Interviewer: The target is Cob(III)alamin/Cob(II)alamin reductase from Enterobacteriaceae, possibly a single domain of it: MDTVLVNAAECEPMLKVDQQLMAQQADRLIRGLGYAMTATGAREGIIALKAKYAPAIAALTPRLPEWARLHILPDVYPAGDEVLTIWLATGRRVPPAALPVSVGVVVNNVQTVLNIARAVEQAIR

The starting nanobody, numbered sequentially along its chain, is: QVQLQESGGGSVQAGGSLRLSCVASGSTSNIYLMDWYRQAPGKQRELVAGIFRNGETMYGDFVKGRFTISRDNAKNTVYLQMDSLKPEDTAVYYCAAALERRGYITKPYWGHGTQVTVSS

Modelled complex:
């Protein structure tokens, strides 16, 4: 794997929860992304989110390490379309009936990445 | 490449006002977000205020309407008007600028900081 992608552009009912989590737990999200990259051998992490998520963008940006970046999706693009999100964020096109790993991308949602951080940090206590 | 120069810090009595400025130079057309952060000794850095390219603003909870962020695009300058200052506002205030290129935002550029001291 060369990229871990956090898909933070999920469908509307879940959108407010993920925005709040990203803003409130930005440090944990960045740490969880780093753990996921280590586990997969990825060289970069991308957090894809919509421009309208101002509090989340503001919370994440100052915490970005050298190996991570945000990808700002247009507000009008369909939320939660994983193949479209991967294409927009990386330029890679997942073939029909294939998985993101076929193009070197591991995709996680916000809550999964936060849980990775919690699990890893509890295990090293 | 962006360079940030803060100014306007200093000492003031409680209840007073200060206006901080942050002048951006270099490749400023790609700036997506400019923020003010502060850090007091022994404390974590915290968001004071931010202004997005589209003009949307945001503030840290502790601001409670006492501070106002604004921008002069002609001068590539962001201002922080700080009113009703309290001793708890004593900190180093940092300007930060996040650039956007082809939809990506990476690690922001930071200024060197300006000291604000509020005496009781």
């Amino acid at each position: 794997m060369d990229t871990v992608l956090v898909n933070a552009a999920e469908c509307e009912p879940m959108l407010k929860v993920d925005q709040q989590l990203m803003a409130q737990q930005a440090d944990r999200l960045i740490r969880g992304l780093g753990y996921a990259m280590t586990a997969t051998g990825a060289r970069e992490g991308i957090i894809a989110l919509k421009a309208k998520y101002a509090p989340a963008i503001a919370a994440l940006t100052p915490r970005l390490p050298e190996w991570a970046r945000l990808h700002i999706l247009p507000d009008v693009y369909p939320a939660g379309d994983e193949v479209l999100t991967i294409w927009l964020a990386t330029g890679r096109r997942v073939p029909p009936a294939a998985l993101p790993v076929s193009v070197g991308v591991v995709v996680n949602n916000v809550q999964t990445v936060l849980n990775i951080a919690r699990a890893v940090e509890q295990a090293i206590r | 490449q962006v360079q940030l120069q803060e100014s306007g810090g200093g000492s003031v009595q409680a209840g007073g006002s200060l206006r901080l400025s942050c002048v951006a130079s270099g490749s400023t057309s790609n700036i997506y977000l400019m923020d003010w952060y502060r850090q007091a000794p022994g404390k974590q850095r915290e968001l004071v205020a931010g202004i997005f390219r589209n003009g949307e603003t945001m503030y840290g909870d502790f601001v409670k309407g006492r501070f106002t962020i604004s921008r002069d695009n002609a001068k590539n300058t962001v201002y922080l008007q700080m009113d009703s200052l309290k001793p708890e506002d004593t900190a180093v205030y940092y300007c930060a600028a996040a650039l956007e290129r082809r939809g990506y935002i990476t690690k922001p550029y930071w200024g060197h900081g300006t000291q604000v001291t509020v005496s009781s």

Designer: All structures and binding outcomes here are computational predictions, and none has been measured.

Interviewer: The first variant changes the binder's CDR3 loop twice, glycine 103 to tryptophan and proline 108 to isoleucine. What happens?

Designer: Predicted binding is greatly reduced, and the variant has no reliable placement on the target. Originally, the backbone of Gly103 hydrogen-bonds to His71 and Ile72 in a target strand, while Pro108 rests against the target's helical Thr61 and Pro62. Glycine and proline both shape loops, so either replacement could distort CDR3, but their effects can't be separated. The starting design stays.

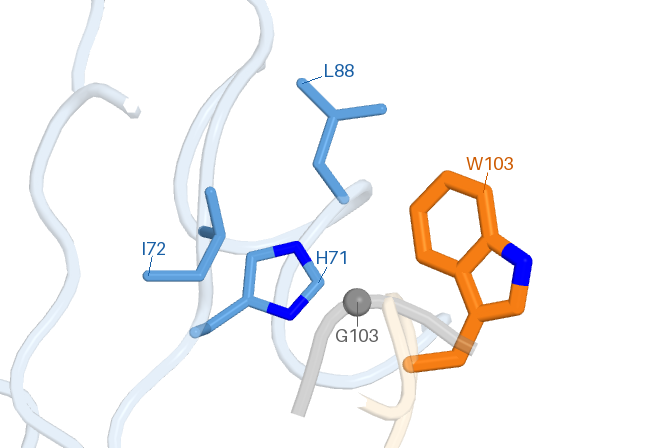
Glycine 103 to tryptophan near target His71, Ile72 and Leu88, overlaid on the earlier pose, with the old side chain gray, the new one orange and target residues blue. In every panel, a dashed line is a polar contact in that particular model; the text goes by what most predictions agree on, which may be fewer bonds.

Interviewer: What about alanine 98 to threonine, also in CDR3?

Designer: It falls far behind the starting design in the prediction. Ala98 only grazes the target's Thr61, and with threonine no dependable binding arrangement emerges. So light a contact doesn't explain the loss, though a branched side chain might crowd the base of the loop.

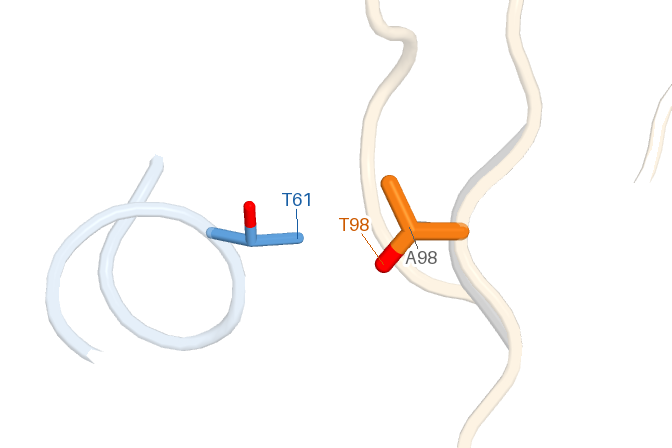
Alanine 98 to threonine beside target Thr61, overlaid on the earlier pose.

Interviewer: And tyrosine 104 to phenylalanine, further along that loop?

Designer: Predicted binding is improved. Tyr104 lies against the target's Ile46, Arg69 and His71 and hydrogen-bonds to the backbone of its Ala89. Phenylalanine keeps the ring contacts and trades that bond for nonpolar contact with Ala89. The binder's Met58 also gains contact with target Ala54 and Pro55. The ring seems to matter more here than the hydroxyl, which is costly to strip of water. This becomes the best design so far.

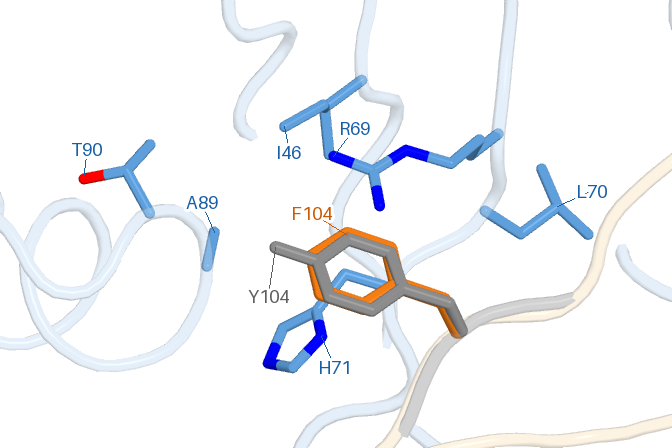
Tyrosine 104 to phenylalanine among target Ile46, Arg69, Leu70, His71, Ala89 and Thr90.

Interviewer: With Phe104 in place, how does its neighbor respond to isoleucine 105 to glycine?

Designer: That mutation is expected to reduce affinity sharply, and it is dropped. Ile105 forms a backbone hydrogen bond with the target's Leu70, and its side chain nestles against Leu70 and Ile72. With glycine, the complex can't be modelled with confidence. Removing the side chain probably costs a hydrophobic anchor and loosens the backbone that pairs with the target strand.

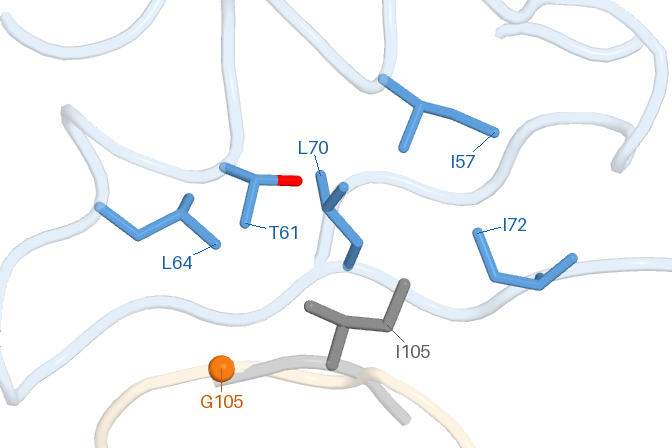
Isoleucine 105 to glycine near target Ile57, Thr61, Leu64, Leu70 and Ile72.

Interviewer: What does phenylalanine 104 to leucine do?

Designer: It comes out behind in the prediction. Leucine still touches the target's Arg69 and His71 but no longer reaches Ile46 or Ala89, and an added contact between binder Lys107 and target Glu66 doesn't compensate. Being hydrophobic is apparently not enough, since the broad ring covers more of this surface. Phe104 stays.

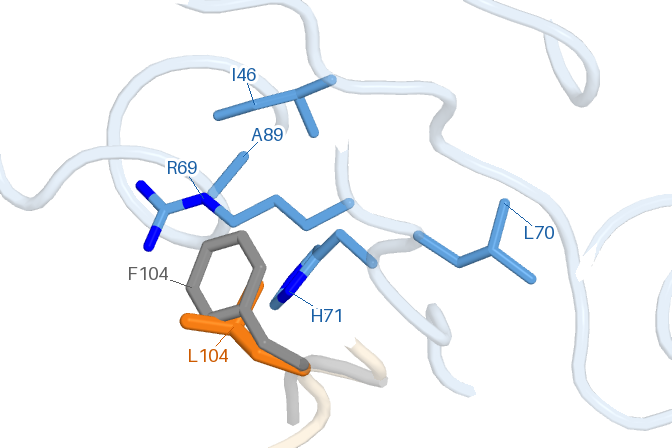
Phenylalanine 104 to leucine beside target Ile46, Arg69, Leu70, His71 and Ala89.

Interviewer: In the binder's CDR1, how does tyrosine 32 to glutamate fare?

Designer: Predicted binding drops steeply, so tyrosine is kept. In the best design so far, Tyr32 just brushes the target's Ala51, Ile57 and Ile72, yet the glutamate variant finds no convincing position. A charge may suit these nonpolar neighbors poorly, or the ring may support the binder's loops. The light contacts alone don't account for it.

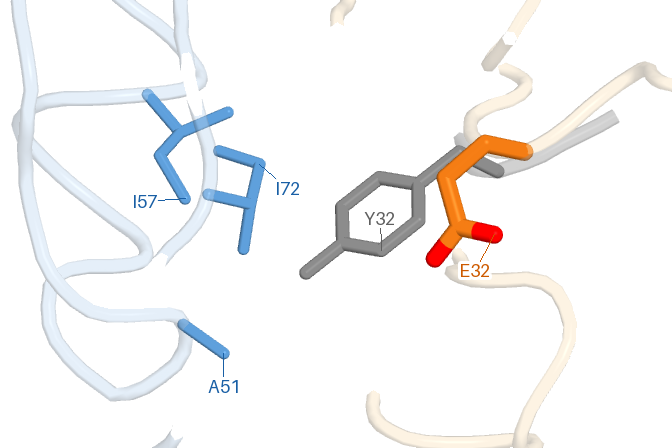
Tyrosine 32 to glutamate near target Ala51, Ile57 and Ile72.

Interviewer: And isoleucine 105 to glutamate?

Designer: This variant is far behind in the prediction and is set aside. Isoleucine sits against the target's Leu70 and Ile72, whereas glutamate yields no trustworthy complex. Burying a carboxylate among those hydrocarbon side chains would be costly, which plausibly contributes.

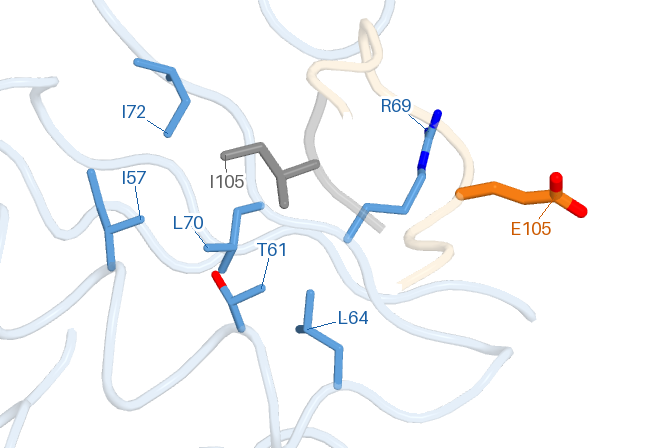
Isoleucine 105 to glutamate, overlaid on the earlier pose, near target Ile57, Thr61, Leu64, Arg69, Leu70 and Ile72.

Interviewer: In CDR2, what comes of glutamate 56 to arginine together with methionine 58 to leucine?

Designer: The pair is expected to enhance affinity. Glu56 hardly reaches Ala54 on the target helix, while Arg56 settles against it. The binder's Leu58 keeps methionine's contacts with target Ala54 and Pro55, though it loses the one with target Ala58. Arginine's long hydrocarbon stem may cover the helix better, and leucine has less flexibility to give up on binding. Neither can be credited alone, and both join the best design so far.

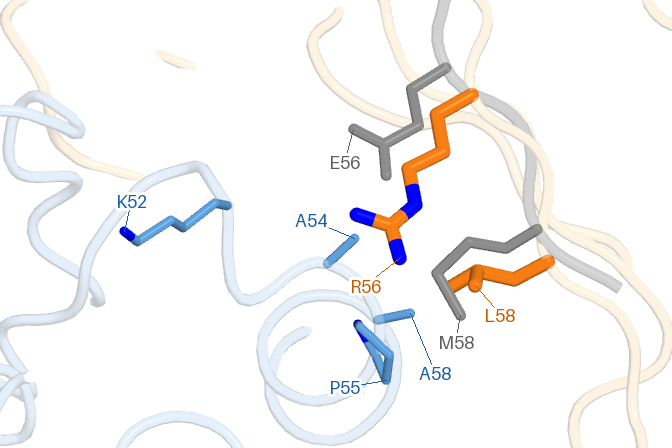
Glutamate 56 to arginine and methionine 58 to leucine beside target Lys52, Ala54, Pro55 and Ala58.

Interviewer: On that background, what about isoleucine 105 to phenylalanine?

Designer: Predicted binding is much reduced, and isoleucine remains. Its contacts with the target's Leu70 and Ile72 give way to a complex whose arrangement is uncertain. Phenylalanine is hydrophobic too, so the likely trouble is shape: a large, flat ring may not fit where a compact, branched side chain does.

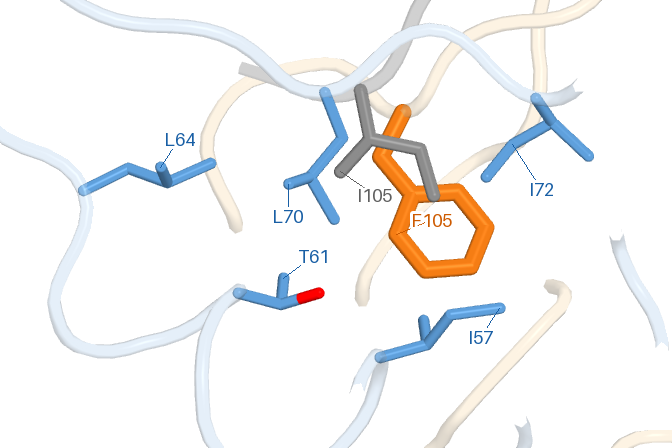
Isoleucine 105 to phenylalanine among target Ile57, Thr61, Leu64, Leu70 and Ile72.

Interviewer: How does tyrosine 32 to serine compare?

Designer: It trails the best design so far by a wide margin in the prediction. Tyrosine's faint contacts with target Ala51, Ile57 and Ile72 disappear, serine makes no consistent ones, and the binder shifts. Its Leu33 leaves target Ala58 and its Leu58 leaves target Pro55, although its Lys107 gains target Leu64. Since uncharged serine also fares badly, losing the ring may be the problem shared with glutamate. Tyr32 stays.

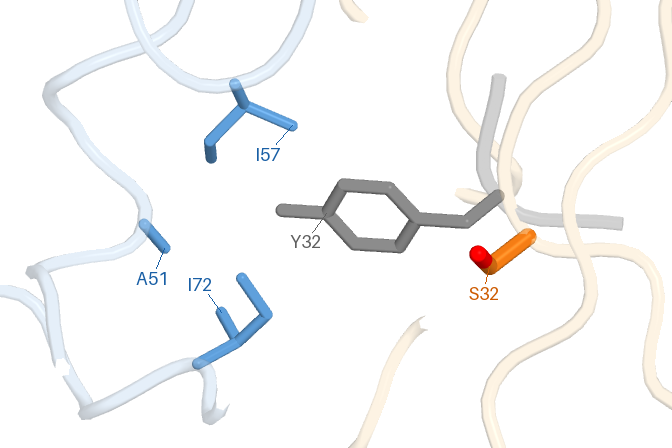
Tyrosine 32 to serine near target Ala51, Ile57 and Ile72.

Interviewer: And phenylalanine 104 to glycine?

Designer: Predicted binding is reduced, so phenylalanine is retained. The ring's contacts with target Ile46, Arg69, His71 and Ala89 dwindle to glancing ones with Arg69 and Leu70. Nearby, binder Gly103 loses its backbone bond to target Ile72, and binder Ile105 loses side-chain contact with target Leu70. The binder's Leu58 also moves from target Pro55 to Ala58. The ring therefore seems to help seat its neighbors against the strand.

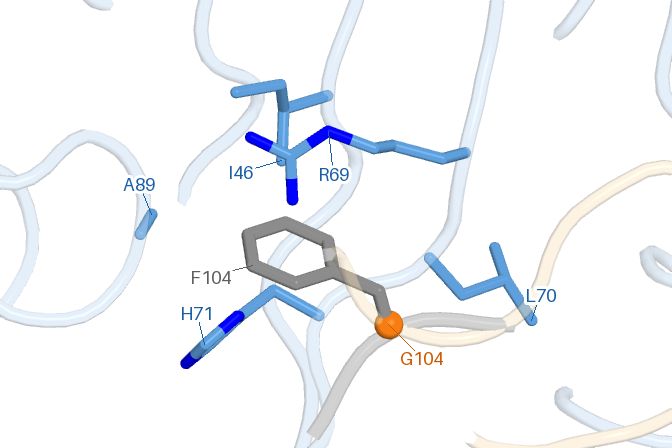
Phenylalanine 104 to glycine beside target Ile46, Arg69, Leu70, His71 and Ala89.

Interviewer: What happens with threonine 106 to glycine, in the same loop?

Designer: It comes out ahead in the prediction and becomes the best design so far. Thr106 leans on the target's Arg69, whereas glycine only skims Thr61, Leu64, Ala68 and Arg69. Binder Lys107 gains close contact with target Glu66, while binder Ile105 loses side-chain contact with target Leu70 but keeps the backbone bond. These exchanges don't clearly explain the gain. Glycine may let the loop settle with less strain.

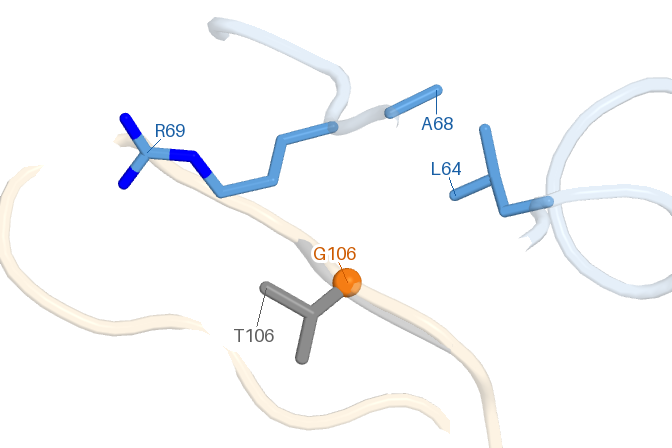
Threonine 106 to glycine near target Leu64, Ala68 and Arg69.

Interviewer: With Gly106 carried forward, what does isoleucine 105 to methionine give?

Designer: A large loss of predicted affinity, so it isn't adopted. Ile105 now has its backbone bond to target Leu70 and its side chain against target Ile72, and methionine leaves the binder without a credible placement. It is nonpolar and similar in size, but flexible and unbranched. Isoleucine's branching near the backbone favors an extended strand, which may be something all these replacements lack.

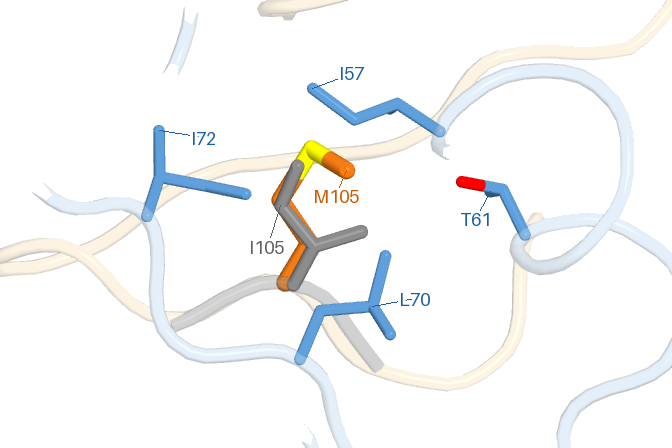
Isoleucine 105 to methionine near target Ile57, Thr61, Leu70 and Ile72.

Interviewer: What about phenylalanine 104 to glutamine combined with isoleucine 105 to glutamine?

Designer: Together they are expected to reduce affinity greatly, and neither is kept. The original residues cover the target's Ile46, Arg69, His71, Ile72 and Ala89, while the variant has no well-defined binding mode. Flexible, polar amides probably substitute poorly for these hydrophobic side chains, though each mutation's share is unknown.

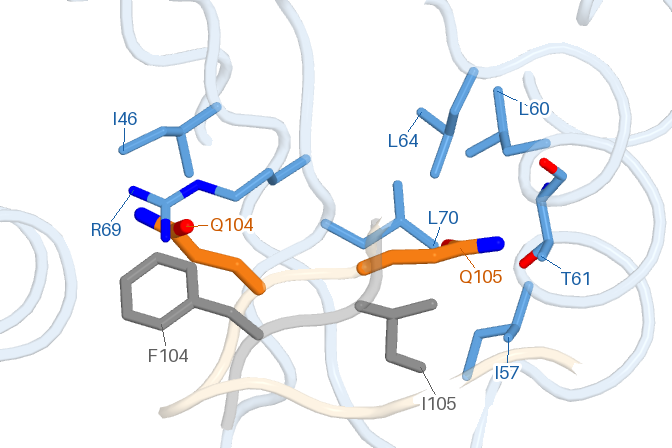
Phenylalanine 104 to glutamine and isoleucine 105 to glutamine, overlaid on the earlier pose, near target Ile46, Ile57, Leu60, Thr61, Leu64, Arg69 and Leu70.

Interviewer: And phenylalanine 52 to tyrosine, in CDR2?

Designer: Predicted binding is strongly reduced, so Phe52 stays. Tyrosine preserves the ring's contacts with the target's Ala54 and Ile57 and adds a hydrogen bond to the Ala54 backbone, but binder Leu33 loses contact with target Ala58. Accommodating the hydroxyl may nudge the binder along the helix, though the contacts don't explain so large a drop.

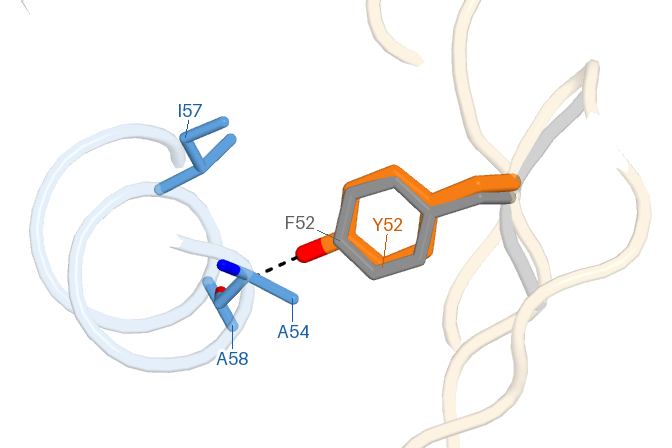
Phenylalanine 52 to tyrosine beside target Ala54, Ile57 and Ala58.

Interviewer: Which design is best overall?

Designer: The one combining glutamate 56 to arginine, methionine 58 to leucine, tyrosine 104 to phenylalanine and threonine 106 to glycine. It is far ahead of the start in the prediction, with moderate confidence in its interface.

Its sequence is: QVQLQESGGGSVQAGGSLRLSCVASGSTSNIYLMDWYRQAPGKQRELVAGIFRNGRTLYGDFVKGRFTISRDNAKNTVYLQMDSLKPEDTAVYYCAAALERRGFIGKPYWGHGTQVTVSS

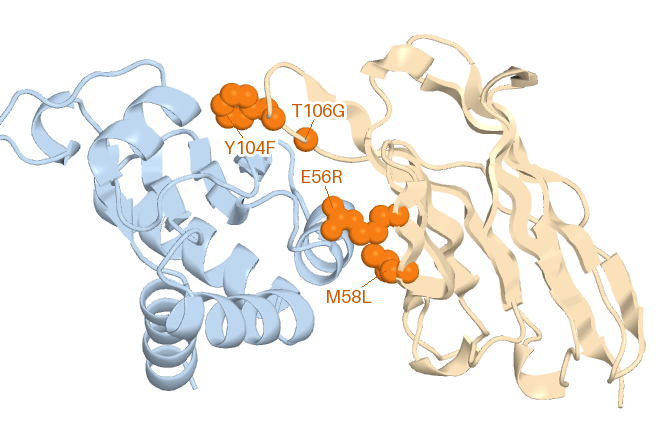
The whole final complex, with the target pale blue, the binder pale orange and side chains that differ from the start as orange spheres.

Interviewer: What does this target want from a binder?

Designer: The predictions favor a CDR3 that lies along the target's strand, with Gly103 and Ile105 forming backbone hydrogen bonds to the stretch from Leu70 to Ile72. Binder position 104 does best with a plain aromatic ring, 105 with branched isoleucine and 106 with glycine. Lys107 supplies a salt bridge to target Glu66.

Against the target helix, they favor largely nonpolar coverage. The binder's Leu33, Phe52, Arg56 and Leu58 cover target Ala54, Ile57 and Ala58, while its Pro108, Trp110 and Tyr37 meet target Pro62. Tyr37 also hydrogen-bonds to the backbone of target Ala58.

They argue against replacing the binder's Ile105, even with methionine or phenylalanine, and against changing Gly103 and Pro108 together. Tyr32 and Ala98 are best kept despite their light contacts. Hydroxyls on the rings at 52 and 104 are best avoided, because phenylalanine comes out ahead at both even though tyrosine offers an extra hydrogen bond.